Designing an antibody Fv against cyanobacterial Hfq

The site on this target, the RNA-binding protein Hfq from an unclassified cyanobacterium, posed a mixed chemical problem. A helix carrying both positive and negative side chains lay beside a strand and a partly nonpolar N-terminal loop, so a binder had charges, backbone groups and hydrophobic surface to accommodate together.

Target sequence: MELSPGIPSVRQLQAIIREQRLIELKLVVGEVLKGQLVWQDNLFLNLRSEGQSYMVSRLAIAYIQLL

Starting Fv: VH: EVQLVESGGGLVQPGGSLRLSCAASGFTLSDYYMHWVRQAPGKGLEWVAYIDSELDKKYYADSVKGRFTISADTSKNTAYLQMNSLRAEDTAVYYCAREAKNYYGPDVYFDYWGQGTLVTVSS VL: DIQMTQSPSSLSASVGDRVTITCRASQSINNYLAWYQQKPGKAPKLLIYSTSNLQSGVPSRFSGSRSGTDFTLTISSLQPEDFATYYCQQFGRPLTVTFGQGTKVEIK

Co-folded model of the target and the binder:
């Protein structure tokens, strides 16, 4: 499924990527990752955290906090 | 099909003000980042500003901060550049440009440009 | 601030020549570099985005590459319609767009 700019979360996540905003991802398993988003697709967000790159499943995210 | 038409250019004295318009057709303006880029006569391209009209986020080149304001009216599918405190070095052809969609990464490049409108700042 | 230094500022070449234009970034940047062609009295036209991706409708004789902070536009066999001014463009911190100063390609 292709991403659509009409979906508010896709638009906001793209702005976060573009602006290189520092964010916090709370995963449904309880783990917290802090970093910057690099890209997104229909399944994953790519987060750079402490020099490491994570492909985080969209379904694994409980919430995203802008820092 | 996709068209960007700039208007509002003209001759203005130093210290004056001018408002440029960029009328978009063939696409919904709020779906794209819109930019202004200028080119002084015989010179290269200089980026001026961009707007995300959906999230109301605006960014400016240092050379125009505090003097220029970018805006958009989504009901008219039109972007604007309000230019105040104009100086001779602001003399240029002003283009509006549509940033190509990149839903996956932060690449910025312009797939459509208007024809440009000339602003001359002269005594 | 990131500065883009484009070289040469002008060149003369014959039809059929291989032409190379370079943009150097003052600091390391990502692959977010585009190339534009501009003819007199016209708006710029996108050729290449993200360093090496050819825009739809652009002839395959145009290509882009990178080595460190040096980005290169190559025209493999110059054609009469390729005489124009070429600009590189990057996006980066502090969330601004920067163009190179341009390279004018003239017929010899």
């Amino acid at each position: 499924m292709e991403l659509s700019p009409g979906i508010p979360s896709v638009r906001q996540l793209q702005a976060i990527i573009r602006e290189q905003r520092l964010i916090e991802l709370k995963l449904v398993v309880g783990e917290v990752l802090k970093g910057q988003l690099v890209w997104q697709d229909n399944l994953f967000l790519n987060l750079r955290s402490e020099g490491q790159s994570y492909m985080v499943s969209r379904l694994a995210i409980a919430y995203i906090q802008l820092l | 099909e996709v068209q960007l038409v700039e208007s509002g250019g003209g001759l203005v004295q130093p210290g004056g003000s001018l408002r440029l318009s960029c009328a978009a057709s063939g696409f919904t303006l709020s779906d794209y980042y819109m930019h202004w880029v200028r080119q002084a006569p015989g010179k290269g391209l200089e980026w001026v500003a961009y707007i995300d009209s959906e999230l109301d986020k605006k960014y400016y080149a240092d050379s125009v901060k505090g003097r220029f304001t970018i805006s958009a009216d989504t009901s008219k599918n039109t972007a604007y550049l309000q230019m105040n405190s104009l100086r001779a070095e602001d003399t240029a052809v002003y283009y509006c440009a549509r940033e190509a969609k990149n839903y996956y990464g932060p690449d910025v490049y312009f797939d459509y440009w208007g024809q440009g409108t000339l602003v001359t700042v002269s005594s | 601030d990131i500065q883009m230094t484009q070289s040469p500022s002008s060149l003369s070449a014959s039809v059929g020549d291989r032409v190379t234009i370079t943009c150097r970034a003052s600091q390391s940047i990502n692959n977010y570099l585009a190339w534009y062609q501009q003819k007199p009295g016209k708006a710029p036209k996108l050729l290449i985005y993200s360093t090496s991706n050819l825009q739809s409708g652009v002839p395959s004789r145009f290509s882009g590459s990178r080595s460190g902070t040096d980005f290169t536009l190559t025209i493999s066999s110059l054609q009469p319609e390729d005489f124009a001014t070429y600009y590189c463009q990057q996006f980066g911190r502090p969330l601004t767009v920067t163009f190179g100063q341009g390279t004018k390609v003239e017929i010899k």

All structures and binding outcomes here were computational predictions, and none was measured. Binder residues are marked VH or VL, and unmarked residues belong to the target. Numbering runs sequentially along each chain rather than following an antibody scheme.

Round 1. With VH Y103->L + VL R93->P, predicted binding went up relative to the starting Fv, which could not be placed reliably on the target. VH L103, in CDR-H3, nestled against L3, S4, P5 and V10, a largely nonpolar patch suited to leucine, and made a backbone hydrogen bond to Q40. VL P93, in CDR-L3, rested on Q20. Neither swap could be credited separately, and the pair became the working design.

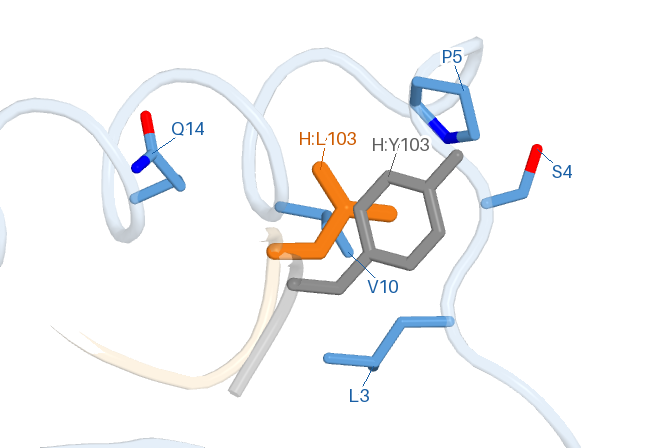
VH Y103->L beside target L3, S4, P5, V10 and Q14, with the old side chain gray, the new one orange and target residues blue. Dashes in these pictures mark polar contacts in a single prediction; a bond that most other predictions lack is treated as absent in the text.

Round 2. Judged against the working design, VH Y33->H + VL Y32->H + VL L95->V conferred essentially no change in predicted binding. In CDR-H1, VH H33 lay against R18 as the tyrosine had, and VL V95 kept the leucine's contact with E19. VL position 32 lost only a faint touch on V38, while VH K57 gained packing on A15. Similar side chains apparently did similar jobs, and the swaps were not kept.

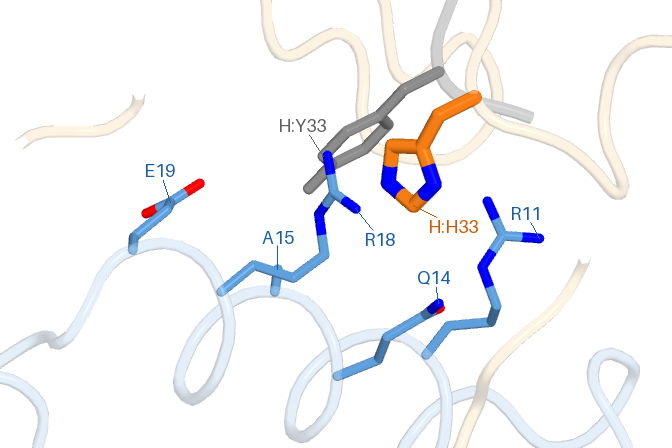
VH Y33->H with target R11, Q14, A15, R18 and E19.

Round 3. The predicted effect of VH E54->W was about neutral. This CDR-H2 glutamate had only grazed R11, whereas tryptophan packed against it. An aromatic ring can suit arginine, but the added contact may merely have offset the lost negative charge. The working design stood.

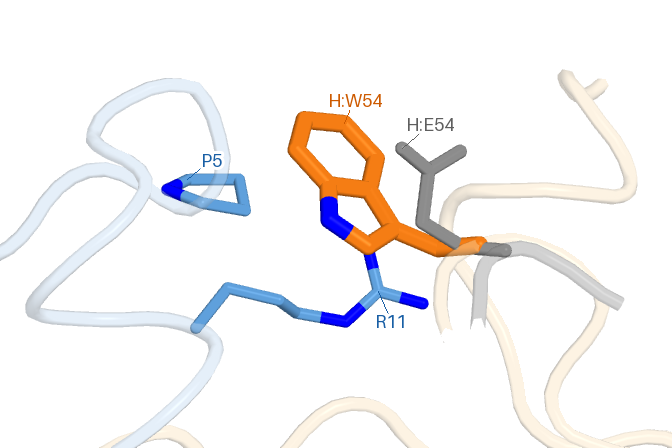
VH E54->W with target P5 and R11.

Round 4. When VH E99->R + VH L103->F + VL F91->S were made, predicted binding fell sharply, and no reliable pose remained. VH E99 had formed a salt bridge with R18, and VL F91 had packed on the same arginine. Reversing the charge and removing the ring plausibly undermined that site, although the bulkier VH F103 could also have contributed. All were discarded.

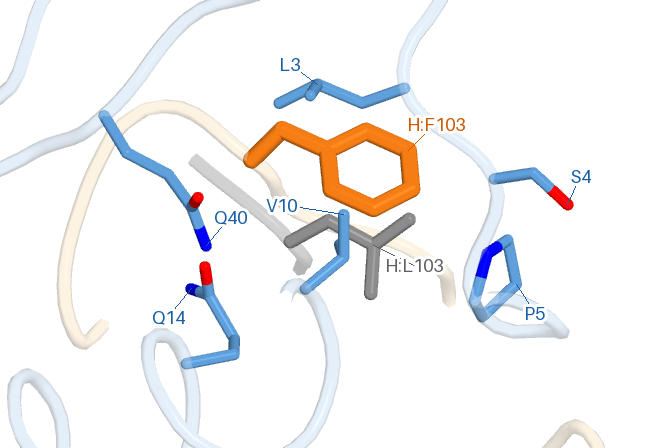
VH L103->F with target L3, S4, P5, V10, Q14 and Q40.

Round 5. Compared with the working design, VH S30->M + VH Y104->W + VL P93->W diminished predicted binding. VH S30 had made a backbone hydrogen bond to R11, and VL P93 had met Q20. VH Y104 had packed on L3 and D41 and hydrogen-bonded to the backbones of L3 and Q40. Every replacement was larger, so crowding was possible, but the complex was too uncertain to show it. None was retained.

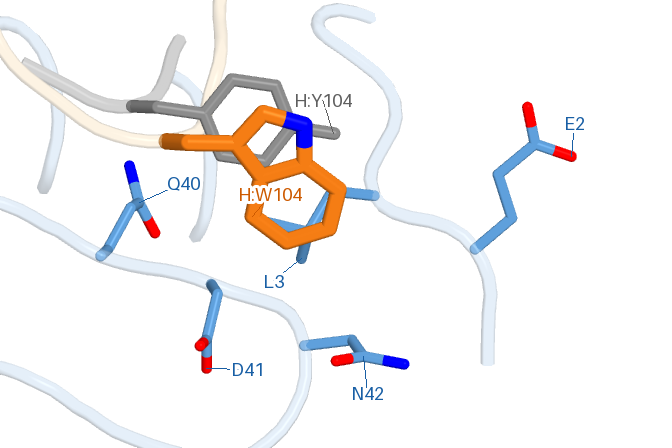
VH Y104->W with target E2, L3, Q40, D41 and N42.

Round 6. The modelled effect of VH Y33->A + VH L103->Y was strongly detrimental. Alanine removed the ring that had lain against R18, while tyrosine put a larger, more polar group at the L3 and P5 patch. With no dependable pose, the two could not be separated here, and both were dropped.

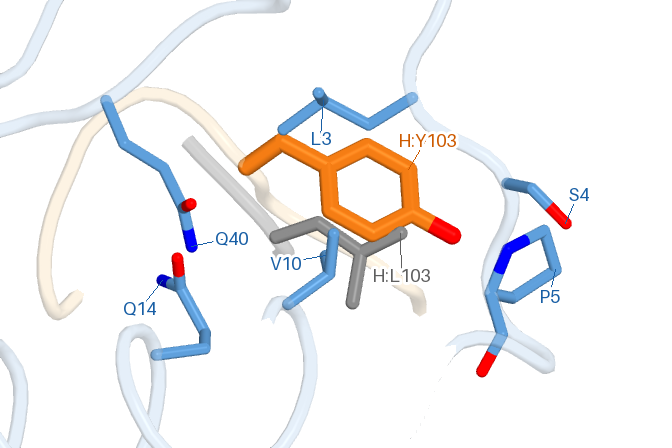
VH L103->Y with target L3, S4, P5, V10, Q14 and Q40.

Round 7. With VH L103->Q + VH V108->W + VL P93->K, predicted binding went down. The binding position again became uncertain. Glutamine may have suited the nonpolar patch poorly, tryptophan may have crowded R18 where VH V108 had packed, and lysine gave up the proline's rigidity beside Q20. The working design was unchanged.

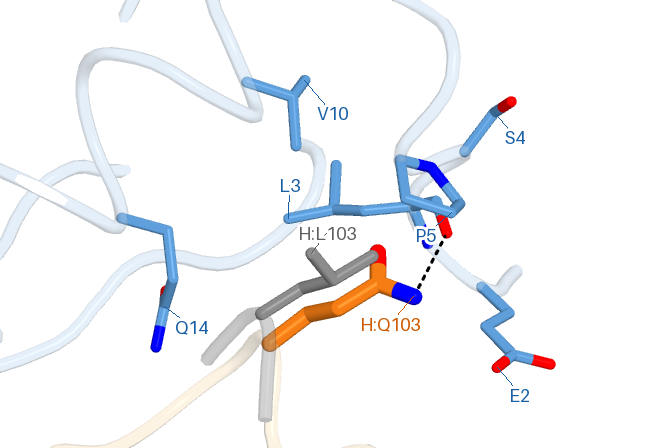
VH L103->Q with target E2, L3, S4, P5, V10 and Q14.

Round 8. Judged against the working design, VH S30->L left predicted binding about the same. The backbone hydrogen bond to R11 gave way to a glancing contact, but VH E54 gained a salt bridge with that arginine. R11 seemed able to trade one partner for another. The swap was not adopted.

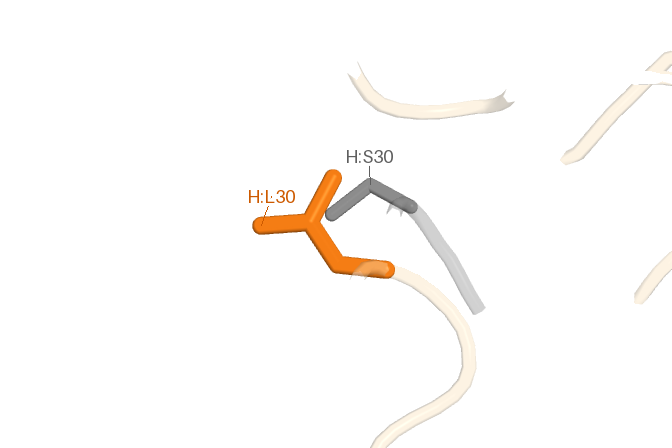
VH S30->L, with no target residue near enough to be drawn.

Round 9. The predicted effect of VH K57->R + VH L103->Y was roughly neutral. VH R57 preserved the lysine's packing and salt bridge with E19, along with its proximity to the like-charged R21. VH Y103 kept P5, V10 and the Q40 bond, exchanging L3 and S4 for Q14. VH Y33 and VH Y50 gained hydrogen bonds to E19, while VH D52 lost its salt bridge with R11. Since tyrosine was tolerated here, VH Y33->A became the likelier cause of the loss in round 6. Neither swap was carried forward.

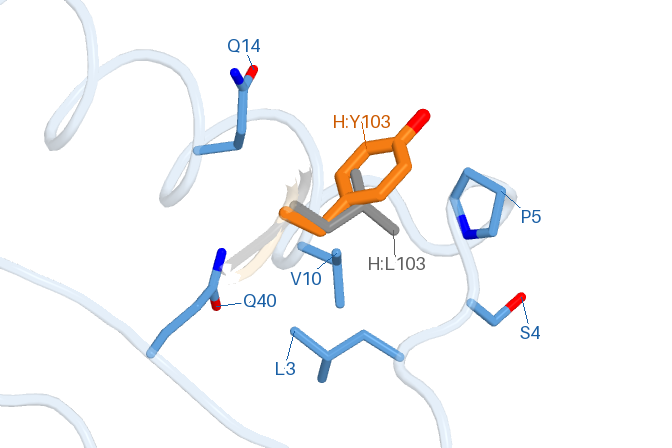
VH L103->Y with target L3, S4, P5, V10, Q14 and Q40.

Round 10. When VH Y33->N + VH Y50->A + VL L95->F were introduced, predicted binding dropped steeply, and the Fv had no credible placement. Both tyrosines had packed on R18, and VH Y50 had also hydrogen-bonded to it. Stripping those rings was a plausible cause, though enlarging VL L95 against E19 could not be excluded. The set was rejected.

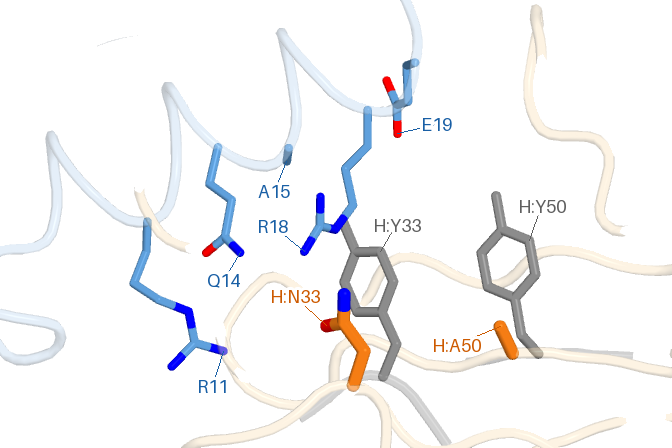
VH Y33->N + VH Y50->A with target R11, Q14, A15, R18 and E19.

Round 11. Relative to the working design, VH E99->D conferred improved predicted binding. Aspartate kept the salt bridge with R18 on a shorter side chain, and the surroundings shifted. VH Y33 gained packing and a hydrogen bond with Q14, VH Y50 let go of R18, and the R11 salt bridge passed from VH D52 to VH E54. The shorter reach may have seated the helix better. VH D99 entered the working design.

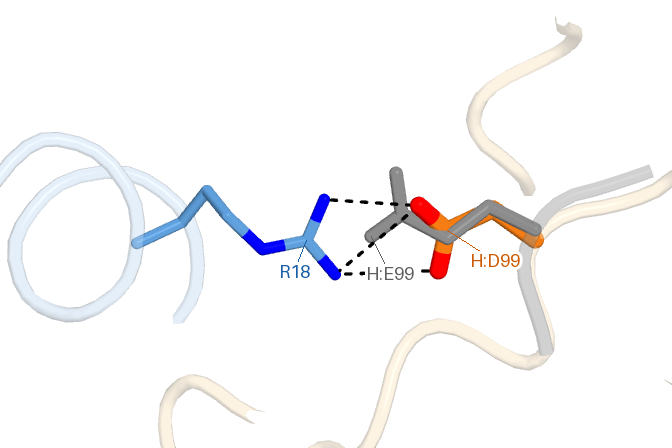
VH E99->D with target R18.

Round 12. The computed effect of VH Y104->S + VH G105->K was strongly detrimental. VH S104 kept the backbone pairing with Q40 and added a hydrogen bond to that residue's backbone, but lost the tyrosine's hold on L3 and D41. VH K105 only brushed Q14, I17 and W39, much as the glycine had, and no longer touched V38. It apparently offered little compensation, and the pair was set aside.

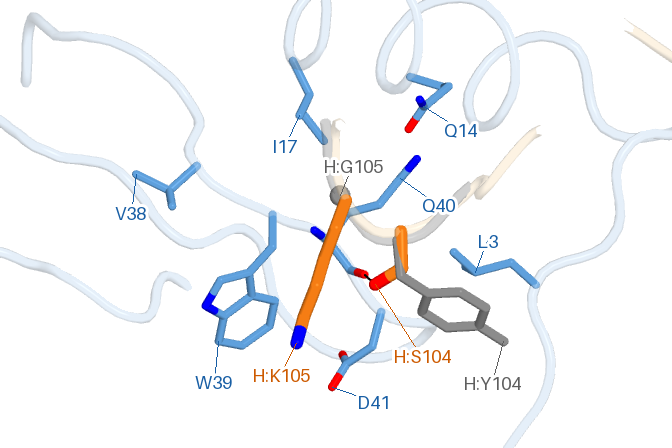
VH Y104->S + VH G105->K with target L3, Q14, I17, V38, W39, Q40 and D41.

Round 13. With VH Y104->S alone, predicted binding went down sharply. The backbone pairing with Q40 survived, but the L3 and D41 contacts vanished, and VH Y33 and VH L103 both lost Q14. New contacts from VH L103 to S4 and from the VH G105 backbone to Q14 did not appear to make up the difference. The tyrosine mattered in this version of the loop, and it stayed.

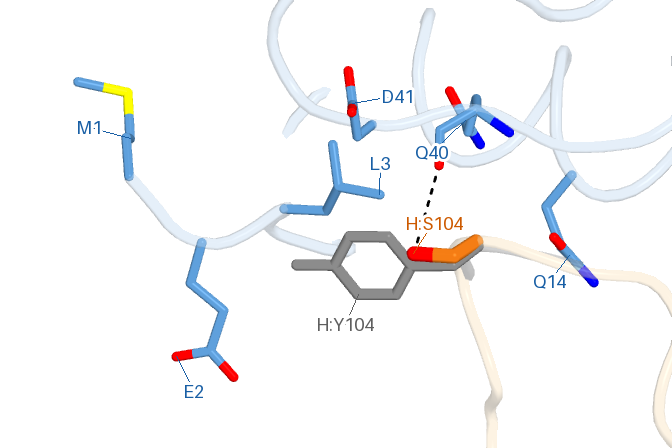
VH Y104->S with target M1, E2, L3, Q14, Q40 and D41.

Round 14. Judged against the working design, VH K101->A + VH Y104->S + VH G105->K improved predicted binding. VH K101 had packed on Q14, whereas alanine merely skimmed R18. VH S104 bonded to Q40 as in round 12, and VH K105 now made a backbone hydrogen bond to Q14. VH S30 and VH Y32 gained backbone bonds to R11, and VH D31 met P5, while VH Y33 lost Q14 and VH E54 lost its salt bridge.

Only VH K101->A distinguished this design from round 12, so it accounted for the reversal in that background, although it was never tried alone. Removing the lysine perhaps freed room near Q14 or eased repulsion near the helix arginines. All three swaps were carried forward.

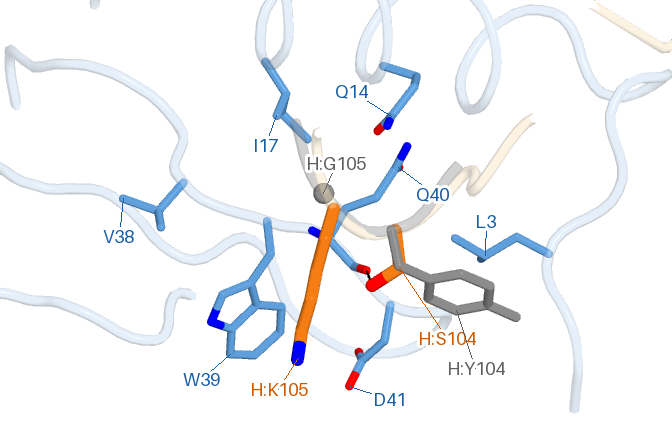
VH Y104->S + VH G105->K with target L3, Q14, I17, V38, W39, Q40 and D41.

Round 15. The predicted effect of VH S30->T + VH S104->R + VL F91->Y was detrimental. VH T30 kept the backbone bond to R11. VH R104 regained packing on L3 and D41 and held the Q40 backbone pairing, but lacked the serine's additional bond. VL Y91 had no steady contact where phenylalanine had packed on R18. VH Y32 also lost its bond to R11, and VL L95 left E19. These losses may have outweighed the restored packing, and the swaps were dropped.

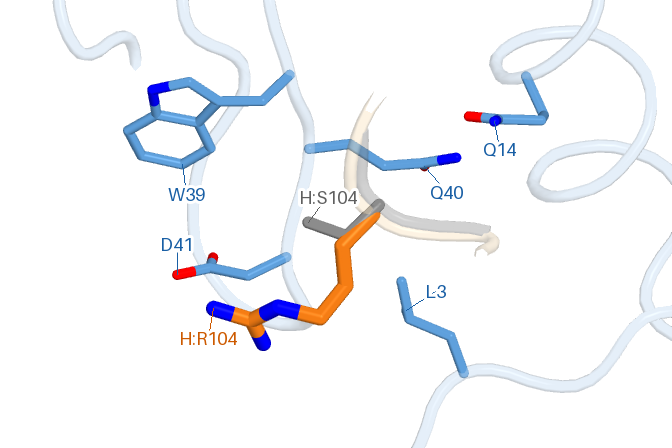
VH S104->R with target L3, Q14, W39, Q40 and D41.

The best design overall came from round 14 and carried VH E99->D + VH K101->A + VH Y103->L + VH Y104->S + VH G105->K + VL R93->P. It was predicted to bind far better than the starting Fv, with moderate confidence in the modelled interface.

Final Fv: VH: EVQLVESGGGLVQPGGSLRLSCAASGFTLSDYYMHWVRQAPGKGLEWVAYIDSELDKKYYADSVKGRFTISADTSKNTAYLQMNSLRAEDTAVYYCARDAANLSKPDVYFDYWGQGTLVTVSS VL: DIQMTQSPSSLSASVGDRVTITCRASQSINNYLAWYQQKPGKAPKLLIYSTSNLQSGVPSRFSGSRSGTDFTLTISSLQPEDFATYYCQQFGPPLTVTFGQGTKVEIK

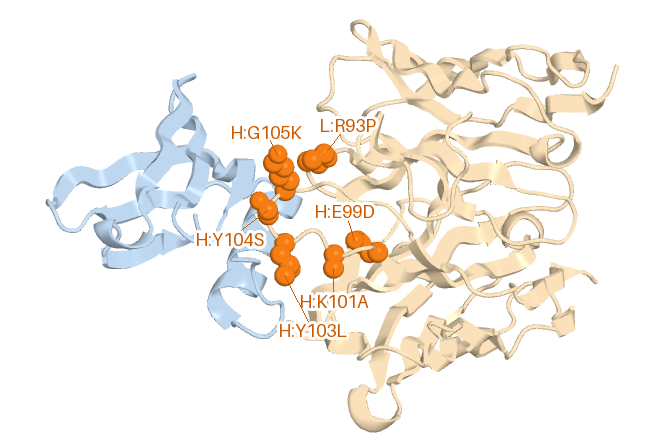
The whole final complex, with the target pale blue, the binder pale orange and side chains that differ from the start as orange spheres.

The predictions favored a binder that matched the helix charges. R18 was best served by a short acid at VH 99, with rings at VH 33 and VL 91. R11 took an acid from CDR-H2 and backbone bonds from VH S30 and VH Y32. E19 paired with a basic residue at VH 57, supported by VH Y59 and a compact aliphatic side chain at VL 95.

Away from those charges, the predictions favored leucine at VH 103 against the P5 and V10 patch, with tyrosine tolerated, along with CDR-H3 backbone bonds to Q14 and Q40 and proline at VL 93 beside Q20. VH 104 needed tyrosine unless serine came with VH A101 and VH K105. Changes to avoid, though mostly tested only in combination, were a positive charge at VH 99, removal of the rings around R18 and long or bulky replacements for VL P93.